The target is the UPF0223 protein YfdD from Bacilli.

Target sequence: MKENYNYPLDLSWSTTEMTEVLSFFNQVEKFYESKVEKEVFLESYNAFKKIVPSKMQEKQLGRDFELSSGYSLYHAVKEVKASGKRFVSADKA

Starting nanobody, numbered sequentially along the chain: QLQLVESGGGLVQAGGSMRLSCAASRNIADYSVGWHRQAPGKQRELVAKILGGYAAYADSVKGRFTISRDNTKNTVYLQMNSLKVEDTAVYYCAADLPYSSVEYWGQGTQVTVSS

Computed backbone of the complex, before any changes:
């Protein structure tokens, strides 16, 4: 449980919506720190997109998330979508 | 049934600080807890919300108010700094769970900020 992250949360989201956004953020953390299952990751991303359908809002959240965590939402989604593997993780540089 | 009891309200001068407490009758670690306020003649508004260790705030209180949770005491706090006369209101805590329509409310605590 990482209580030191200050994730970008919106007060206008319902408790259910906030939970789903956090679930997607946790999948992105898992992508960088270990690995994710492609189908589960993309399901959480799709739920997130229903709450944040605007690309502009998604980009702003991605910037704030990266400032807090060091992880890129955009990069994670791009890599998982492009992968043919069931389990996907961030490339070691 | 979850019961919530607010405490810590009272009279404070503008620029001062005050901490509100919301004590729960049982474990609330899985609950979202929000602080709402209602000023005279105005609609009730949500000013801060915590879910797990993550918090969000209304623009009118950002940088001045901090919501926090102590799960060992089943208590949620609202630390209010740099108080303004406009912060005068009855403050309520409310709790709910994801995917549930049930909300639990406290009876409120009065905060009065004098100039």
């Amino acid at each position: 449980m990482k209580e030191n992250y200050n994730y970008p949360l919106d007060l206008s989201w319902s408790t259910t919506e906030m939970t789903e956004v956090l679930s997607f953020f946790n999948q992105v953390e898992k992508f960088y720190e270990s690995k994710v299952e492609k189908e589960v990751f993309l399901e959480s991303y799709n739920a997130f997109k229903k709450i944040v359908p605007s690309k502009m809002q998604e980009k702003q959240l991605g910037r704030d998330f990266e400032l807090s965590s060091g992880y890129s939402l955009y990069h994670a989604v791009k890599e998982v979508k492009a992968s043919g593997k069931r389990f996907v993780s961030a490339d070691k540089a | 049934q979850l019961q919530l009891v607010e405490s810590g309200g009272g009279l404070v001068q503008a620029g001062g600080s005050m901490r509100l407490s919301c004590a729960a009758s049982r474990n609330i670690a899985d609950y979202s807890v929000g602080w709402h306020r209602q000023a005279p003649g105005k609609q009730r508004e949500l000013v801060a919300k915590i879910l797990g260790g993550y918090a969000a705030y209304a623009d009118s209180v950002k940088g001045r108010f901090t919501i926090s949770r102590d799960n060992t005491k089943n208590t949620v706090y609202l630390q209010m700094n740099s108080l303004k006369v406009e912060d005068t209101a009855v403050y309520y805590c409310a709790a709910d769970l994801p995917y549930s329509s049930v909300e639990y409310w406290g009876q409120g605590t009065q905060v009065t900020v004098s100039s």

All structures and binding effects here are inferred by computation rather than observed.

The first design changes the binder's serine 32 to glycine and alanine 56 to valine, which our model suggests greatly enhances recognition of the target. In CDR2, Val56 keeps alanine's contacts with target Leu9 and Leu11 and adds Asp10, plausibly fitting this loop more fully. In CDR1, Gly32 gives up a hydrogen bond to target Thr15 and only grazes it. Their effects are not separated, and both enter the parent sequence.

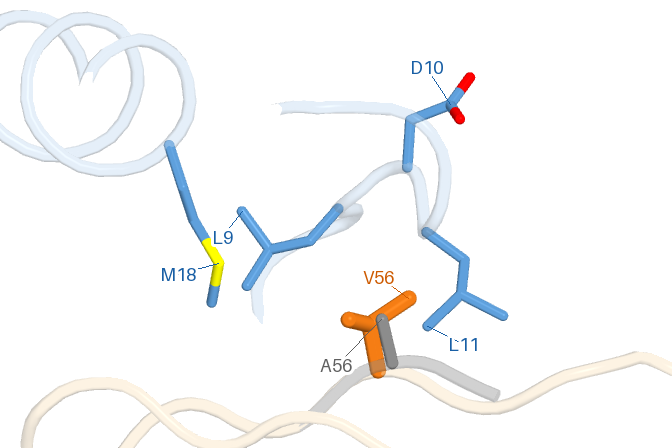
Alanine 56 to valine beside target Leu9, Asp10 and Leu11, with the old side chain gray, the new one orange and target residues blue. These views use one predicted model apiece and draw its polar contacts as dashes; a bond that most other predictions lack is treated as absent in the text.

Changing valine 56 to alanine and serine 101 to proline is predicted to disfavor binding. Ala56 loses target Asp10, while position 101 has no stable contact either way, so the smaller side chain at 56 is the likelier cause. Binder Lys49 picks up target Met18, but the parent sequence stands.

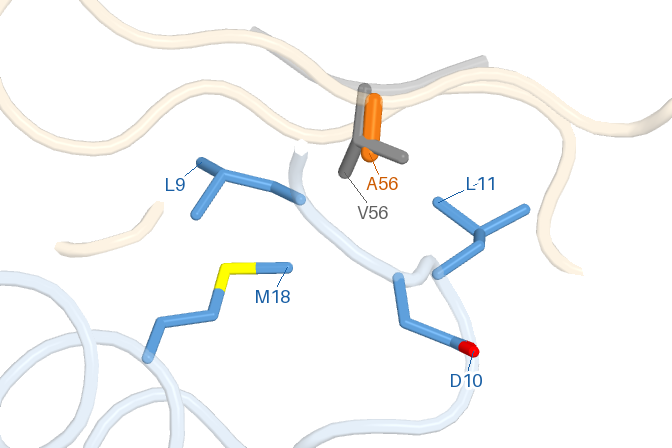
Valine 56 to alanine beside target Leu9, Asp10 and Leu11.

The design with leucine 51 to glutamate and proline 98 to serine is computed to be strongly affinity-lowering. Leu51 had rested against target Thr15, Met18 and Thr19, and Pro98 against both threonines. The variant cannot be placed reliably, perhaps because polar groups cover this helical surface poorly.

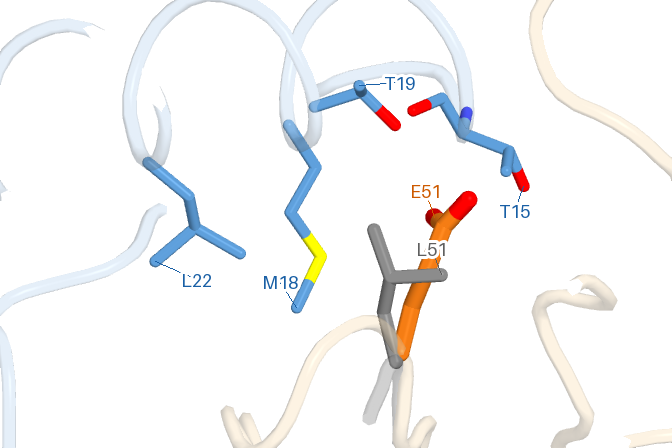
Leucine 51 to glutamate, overlaid on the parent pose, near target Thr15, Met18 and Thr19.

Mutating leucine 51 to isoleucine, glycine 52 to tyrosine and tyrosine 54 to leucine is expected to leave the nanobody binding more tightly. Ile51 keeps only target Met18, which binder Lys49 now also touches. Tyr52 reaches target Leu22, and Leu54 adds target Leu9 to its contacts with Tyr7 and Leu22. Together they seem to cover this hydrophobic patch better, and all three join the parent sequence.

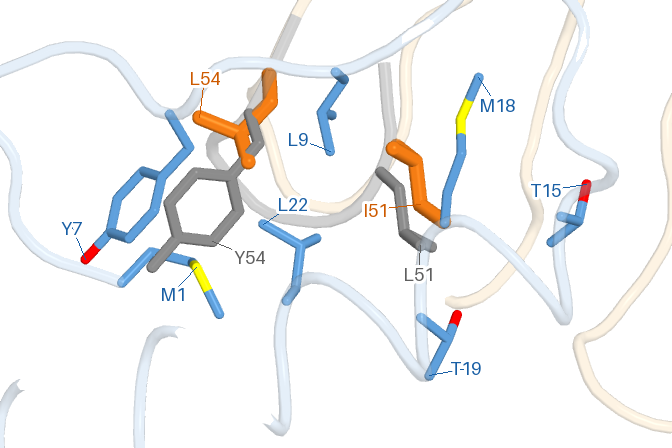
Tyrosine 54 to leucine and leucine 51 to isoleucine among target Tyr7, Leu9, Met18 and Leu22.

With tyrosine 99 to threonine and serine 100 to glutamine, the binder's predicted hold loosens sharply. In CDR3, Tyr99 lies against target Thr16 and Glu20, making a backbone hydrogen bond with the first and another hydrogen bond with the second. Threonine, presumably too short for Glu20, only brushes Thr16, as does either residue at 100. A new backbone hydrogen bond between binder Pro98 and Thr16 does not compensate.

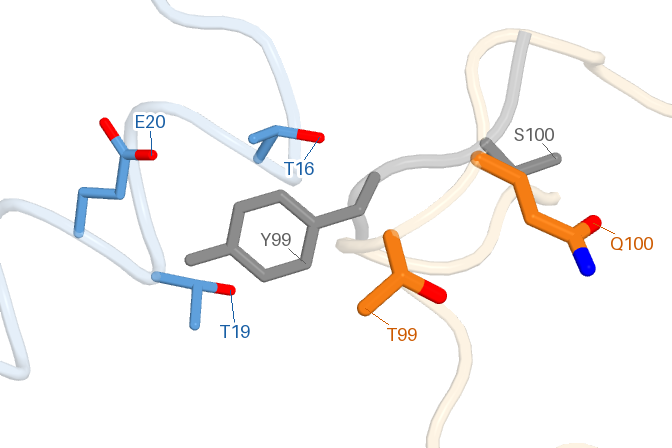
Tyrosine 99 to threonine and serine 100 to glutamine near target Thr16, Thr19 and Glu20.

Grafting glycine 53 to serine, alanine 55 to glycine and serine 101 to proline onto the parent sequence improves its modelled grip. None of these positions holds a steady target contact, before or after. Binder Ile51 gains target Leu22, and binder Asp96 loses its packing against target Thr15 while keeping their hydrogen bond. The contacts do not clearly explain the gain, which may involve loop shape. All three mutations are carried forward.

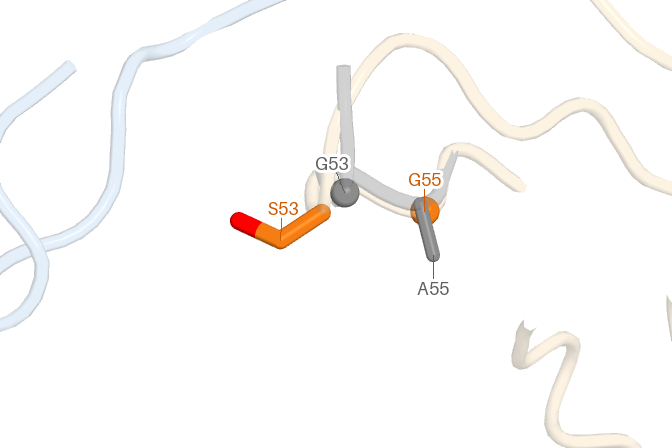
Glycine 53 to serine and alanine 55 to glycine, with no target residue close enough to draw.

Our model suggests that glycine 32 to leucine, isoleucine 51 to proline and proline 98 to valine severely hinder recognition. No dependable complex emerges. Leucine may crowd target Thr15, and proline may distort the backbone that presents position 51 to target Met18 and Leu22, but neither is isolated from the change at 98.

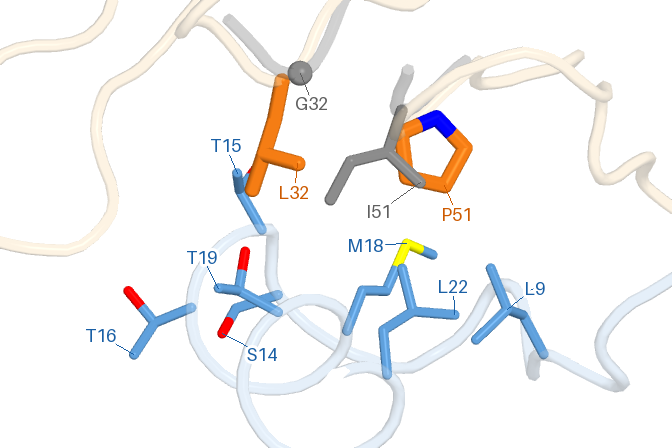
Isoleucine 51 to proline and glycine 32 to leucine, overlaid on the parent pose, near target Thr15, Met18 and Leu22.

Within the binding loops, glycine 32 to glutamine, leucine 54 to phenylalanine and tyrosine 99 to glycine are predicted to disfavor binding strongly. The binder's placement becomes uncertain. Gly99 removes the side chain that reached target Glu20, while the larger residues may fit poorly by target Thr15 and among Tyr7, Leu9 and Leu22.

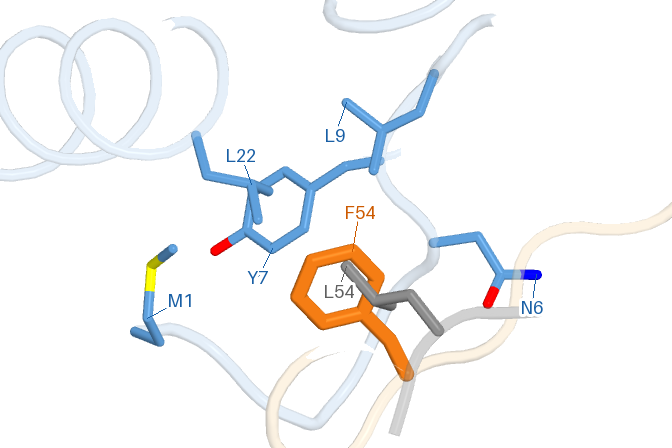
Leucine 54 to phenylalanine beside target Tyr7, Leu9 and Leu22.

The design carrying valine 56 to arginine and proline 98 to glutamine has much lower computed affinity. Without a trustworthy complex, we can only suspect that long polar side chains cannot reproduce the compact packing of Val56 on target Leu9 to Leu11, or of Pro98 on target Thr15 and Thr19.

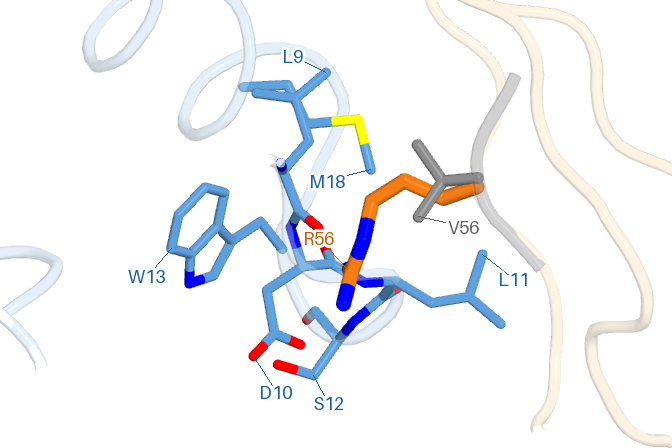
Valine 56 to arginine, overlaid on the parent pose, beside target Leu9, Asp10 and Leu11.

Changing lysine 49 to glutamine, isoleucine 51 to phenylalanine and valine 56 to aspartate is expected to leave the nanobody binding far less tightly. It shifts to another site, with Phe51 against target His75, Lys78 and Glu79, Asp56 against target Ala82, and Gln49 skimming target Lys81. Losing Lys49's hydrogen bond to target Thr15 and putting a charge beside the loop leucines could both discourage the original pose.

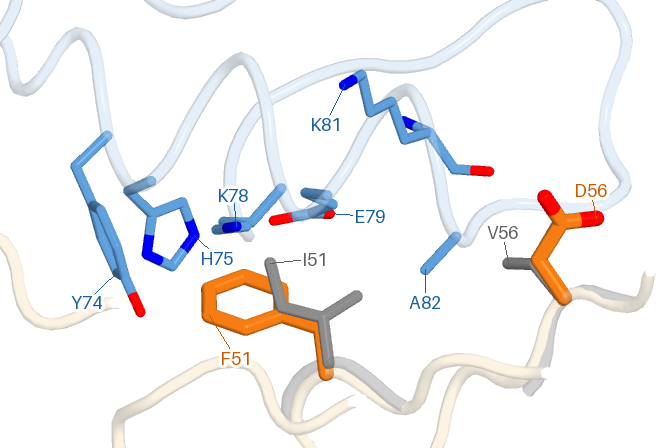
Isoleucine 51 to phenylalanine and valine 56 to aspartate, with the old binder overlaid on the new pose, near target His75, Lys78, Glu79 and Ala82.

Once glycine 32 reverts to serine, valine 56 to alanine and proline 101 to serine, the predicted hold loosens. Ser32 recovers its hydrogen bond to target Thr15, against which binder Asp96 regains packing and Lys49 loses it. Ala56 hardly reaches target Leu9 and Leu11, so the restored bond apparently cannot offset the other changes.

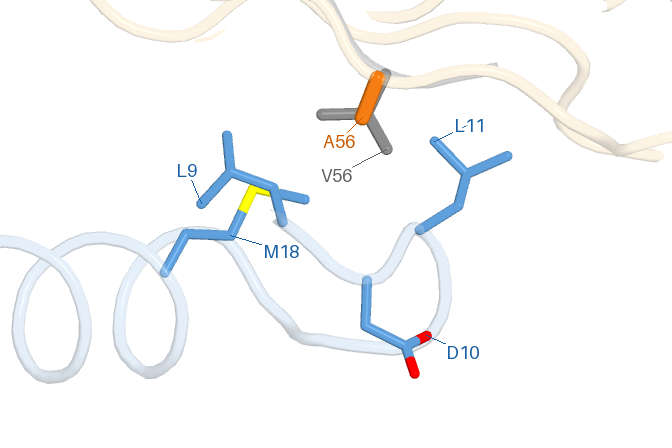
Valine 56 to alanine near target Leu9, Asp10, Leu11 and Met18.

Introducing isoleucine 51 to proline, tyrosine 57 to tryptophan and aspartate 96 to serine greatly loosens the modelled grip. No convincing arrangement is found. Tyr57 had only grazed target Leu11, so the more obvious risks are to Ile51's hydrophobic packing and Asp96's hydrogen bond with target Thr15.

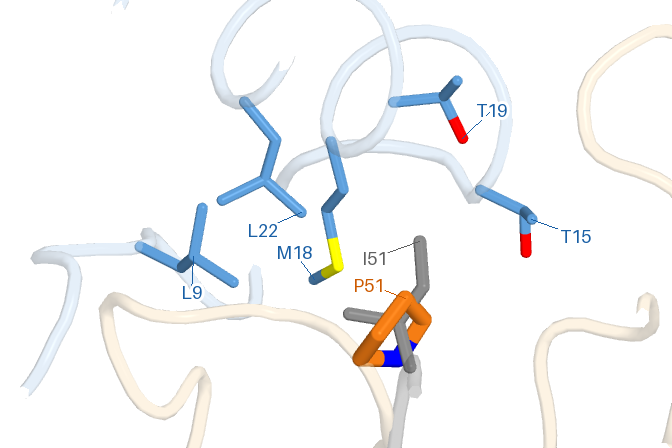
Isoleucine 51 to proline, overlaid on the parent pose, near target Met18 and Leu22.

Our model suggests that tyrosine 52 to valine with tyrosine 99 to methionine hinders recognition. In the parent sequence, Tyr52 now touches target Met1 and Leu22, and valine keeps only Met1. Met99 preserves the packing and backbone hydrogen bond at target Thr16 but loses Glu20. Binder Ile51 also trades target Leu22 for Leu9, and binder Leu54 gains target Met1, apparently without making up the difference.

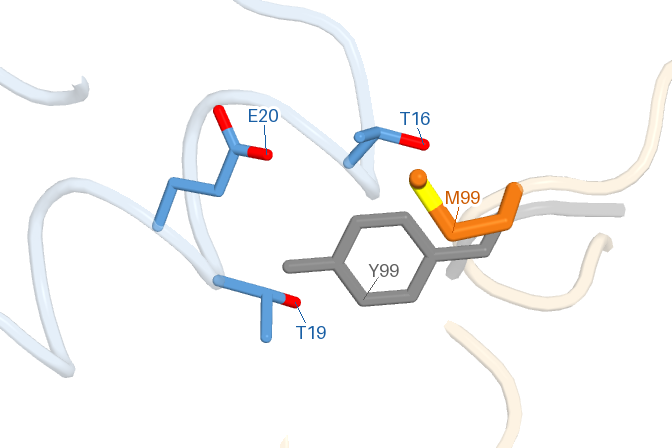
Tyrosine 99 to methionine beside target Thr16, Thr19 and Glu20.

At the same positions, tyrosine 52 to methionine and tyrosine 99 to histidine are predicted to disfavor binding. Again position 52 loses target Leu22, and position 99 keeps target Thr16 but loses Glu20, although binder Ile51 gains target Thr19. Histidine can donate a hydrogen bond, but probably lacks the reach of tyrosine's hydroxyl.

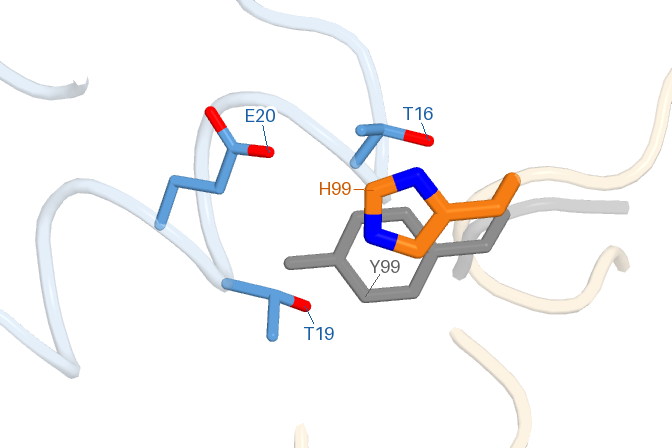
Tyrosine 99 to histidine beside target Thr16, Thr19 and Glu20.

The design combining leucine 54 to tryptophan, aspartate 96 to glutamine and proline 98 to glutamine is computed to lower affinity sharply. Its pose is unresolved. Tryptophan may be too bulky for leucine's place, and both glutamines replace residues that engaged target Thr15.

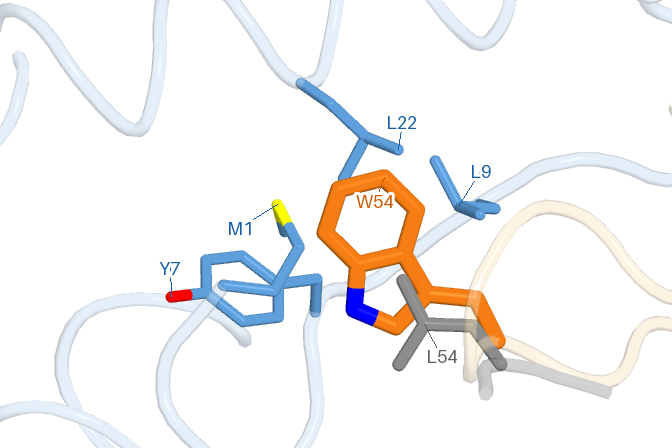
Leucine 54 to tryptophan, overlaid on the parent pose, beside target Tyr7, Leu9 and Leu22.

Mutating serine 53 to glutamine, leucine 54 to tyrosine and valine 56 to alanine is expected to leave the nanobody binding less tightly. Position 53 still makes no lasting contact, while Tyr54 loses target Leu9 and Ala56 loses target Asp10. Binder Ile51 swaps target Leu22 for Thr19, and binder Asp96 regains packing with target Thr15. Thinner coverage of the target loop is a plausible cause.

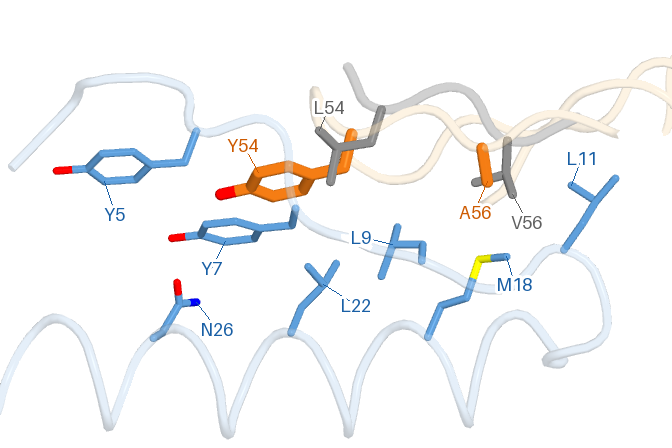
Leucine 54 to tyrosine and valine 56 to alanine among target Tyr7, Leu9, Leu11 and Leu22.

The best design is the sixth, which has a confidently modelled interface and is predicted to bind far better than the start. It carries Gly32, Ile51, Tyr52, Ser53, Leu54, Gly55, Val56 and Pro101.

Final sequence: QLQLVESGGGLVQAGGSMRLSCAASRNIADYGVGWHRQAPGKQRELVAKIIYSLGVYADSVKGRFTISRDNTKNTVYLQMNSLKVEDTAVYYCAADLPYSPVEYWGQGTQVTVSS

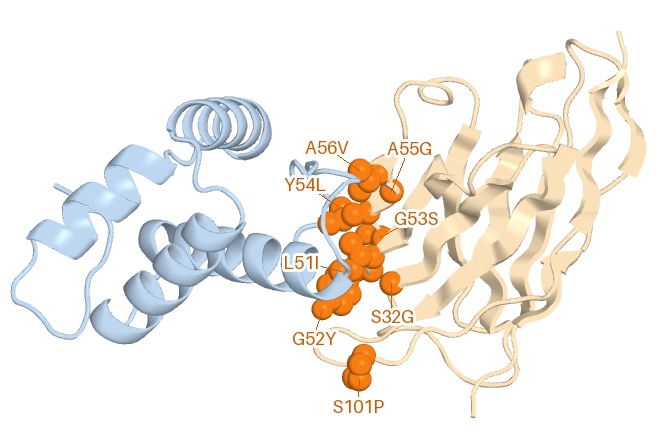
The final complex, with the target pale blue, the binder pale orange and side chains that differ from the start as orange spheres.

The predictions favor a binder whose CDR2 lays a fitted hydrophobic surface across the target's N-terminal loop and adjoining helix. That means medium-sized aliphatic side chains, with Ile51 on target Met18 and Leu22, Leu54 on target Tyr7, Leu9 and Leu22, and Val56 on target Leu9 to Leu11. The aromatic Tyr52 spans target Met1 and Leu22, and framework Leu46, never varied, adds contact with target Leu11. Along the helix, they favor keeping binder Lys49 and Asp96 as hydrogen-bond partners for target Thr15, a compact Pro98 against target Thr15 and Thr19, and Tyr99, the only residue tried there that engages both target Thr16 and Glu20.

They disfavor designs with charge at binder positions 51 or 56, proline at 51, alanine at 56, aromatic rings at 54, large side chains at 32, or replacements for Pro98 and Tyr99. Because every design combines mutations, these preferences are inferences, best supported for Val56 and Tyr99.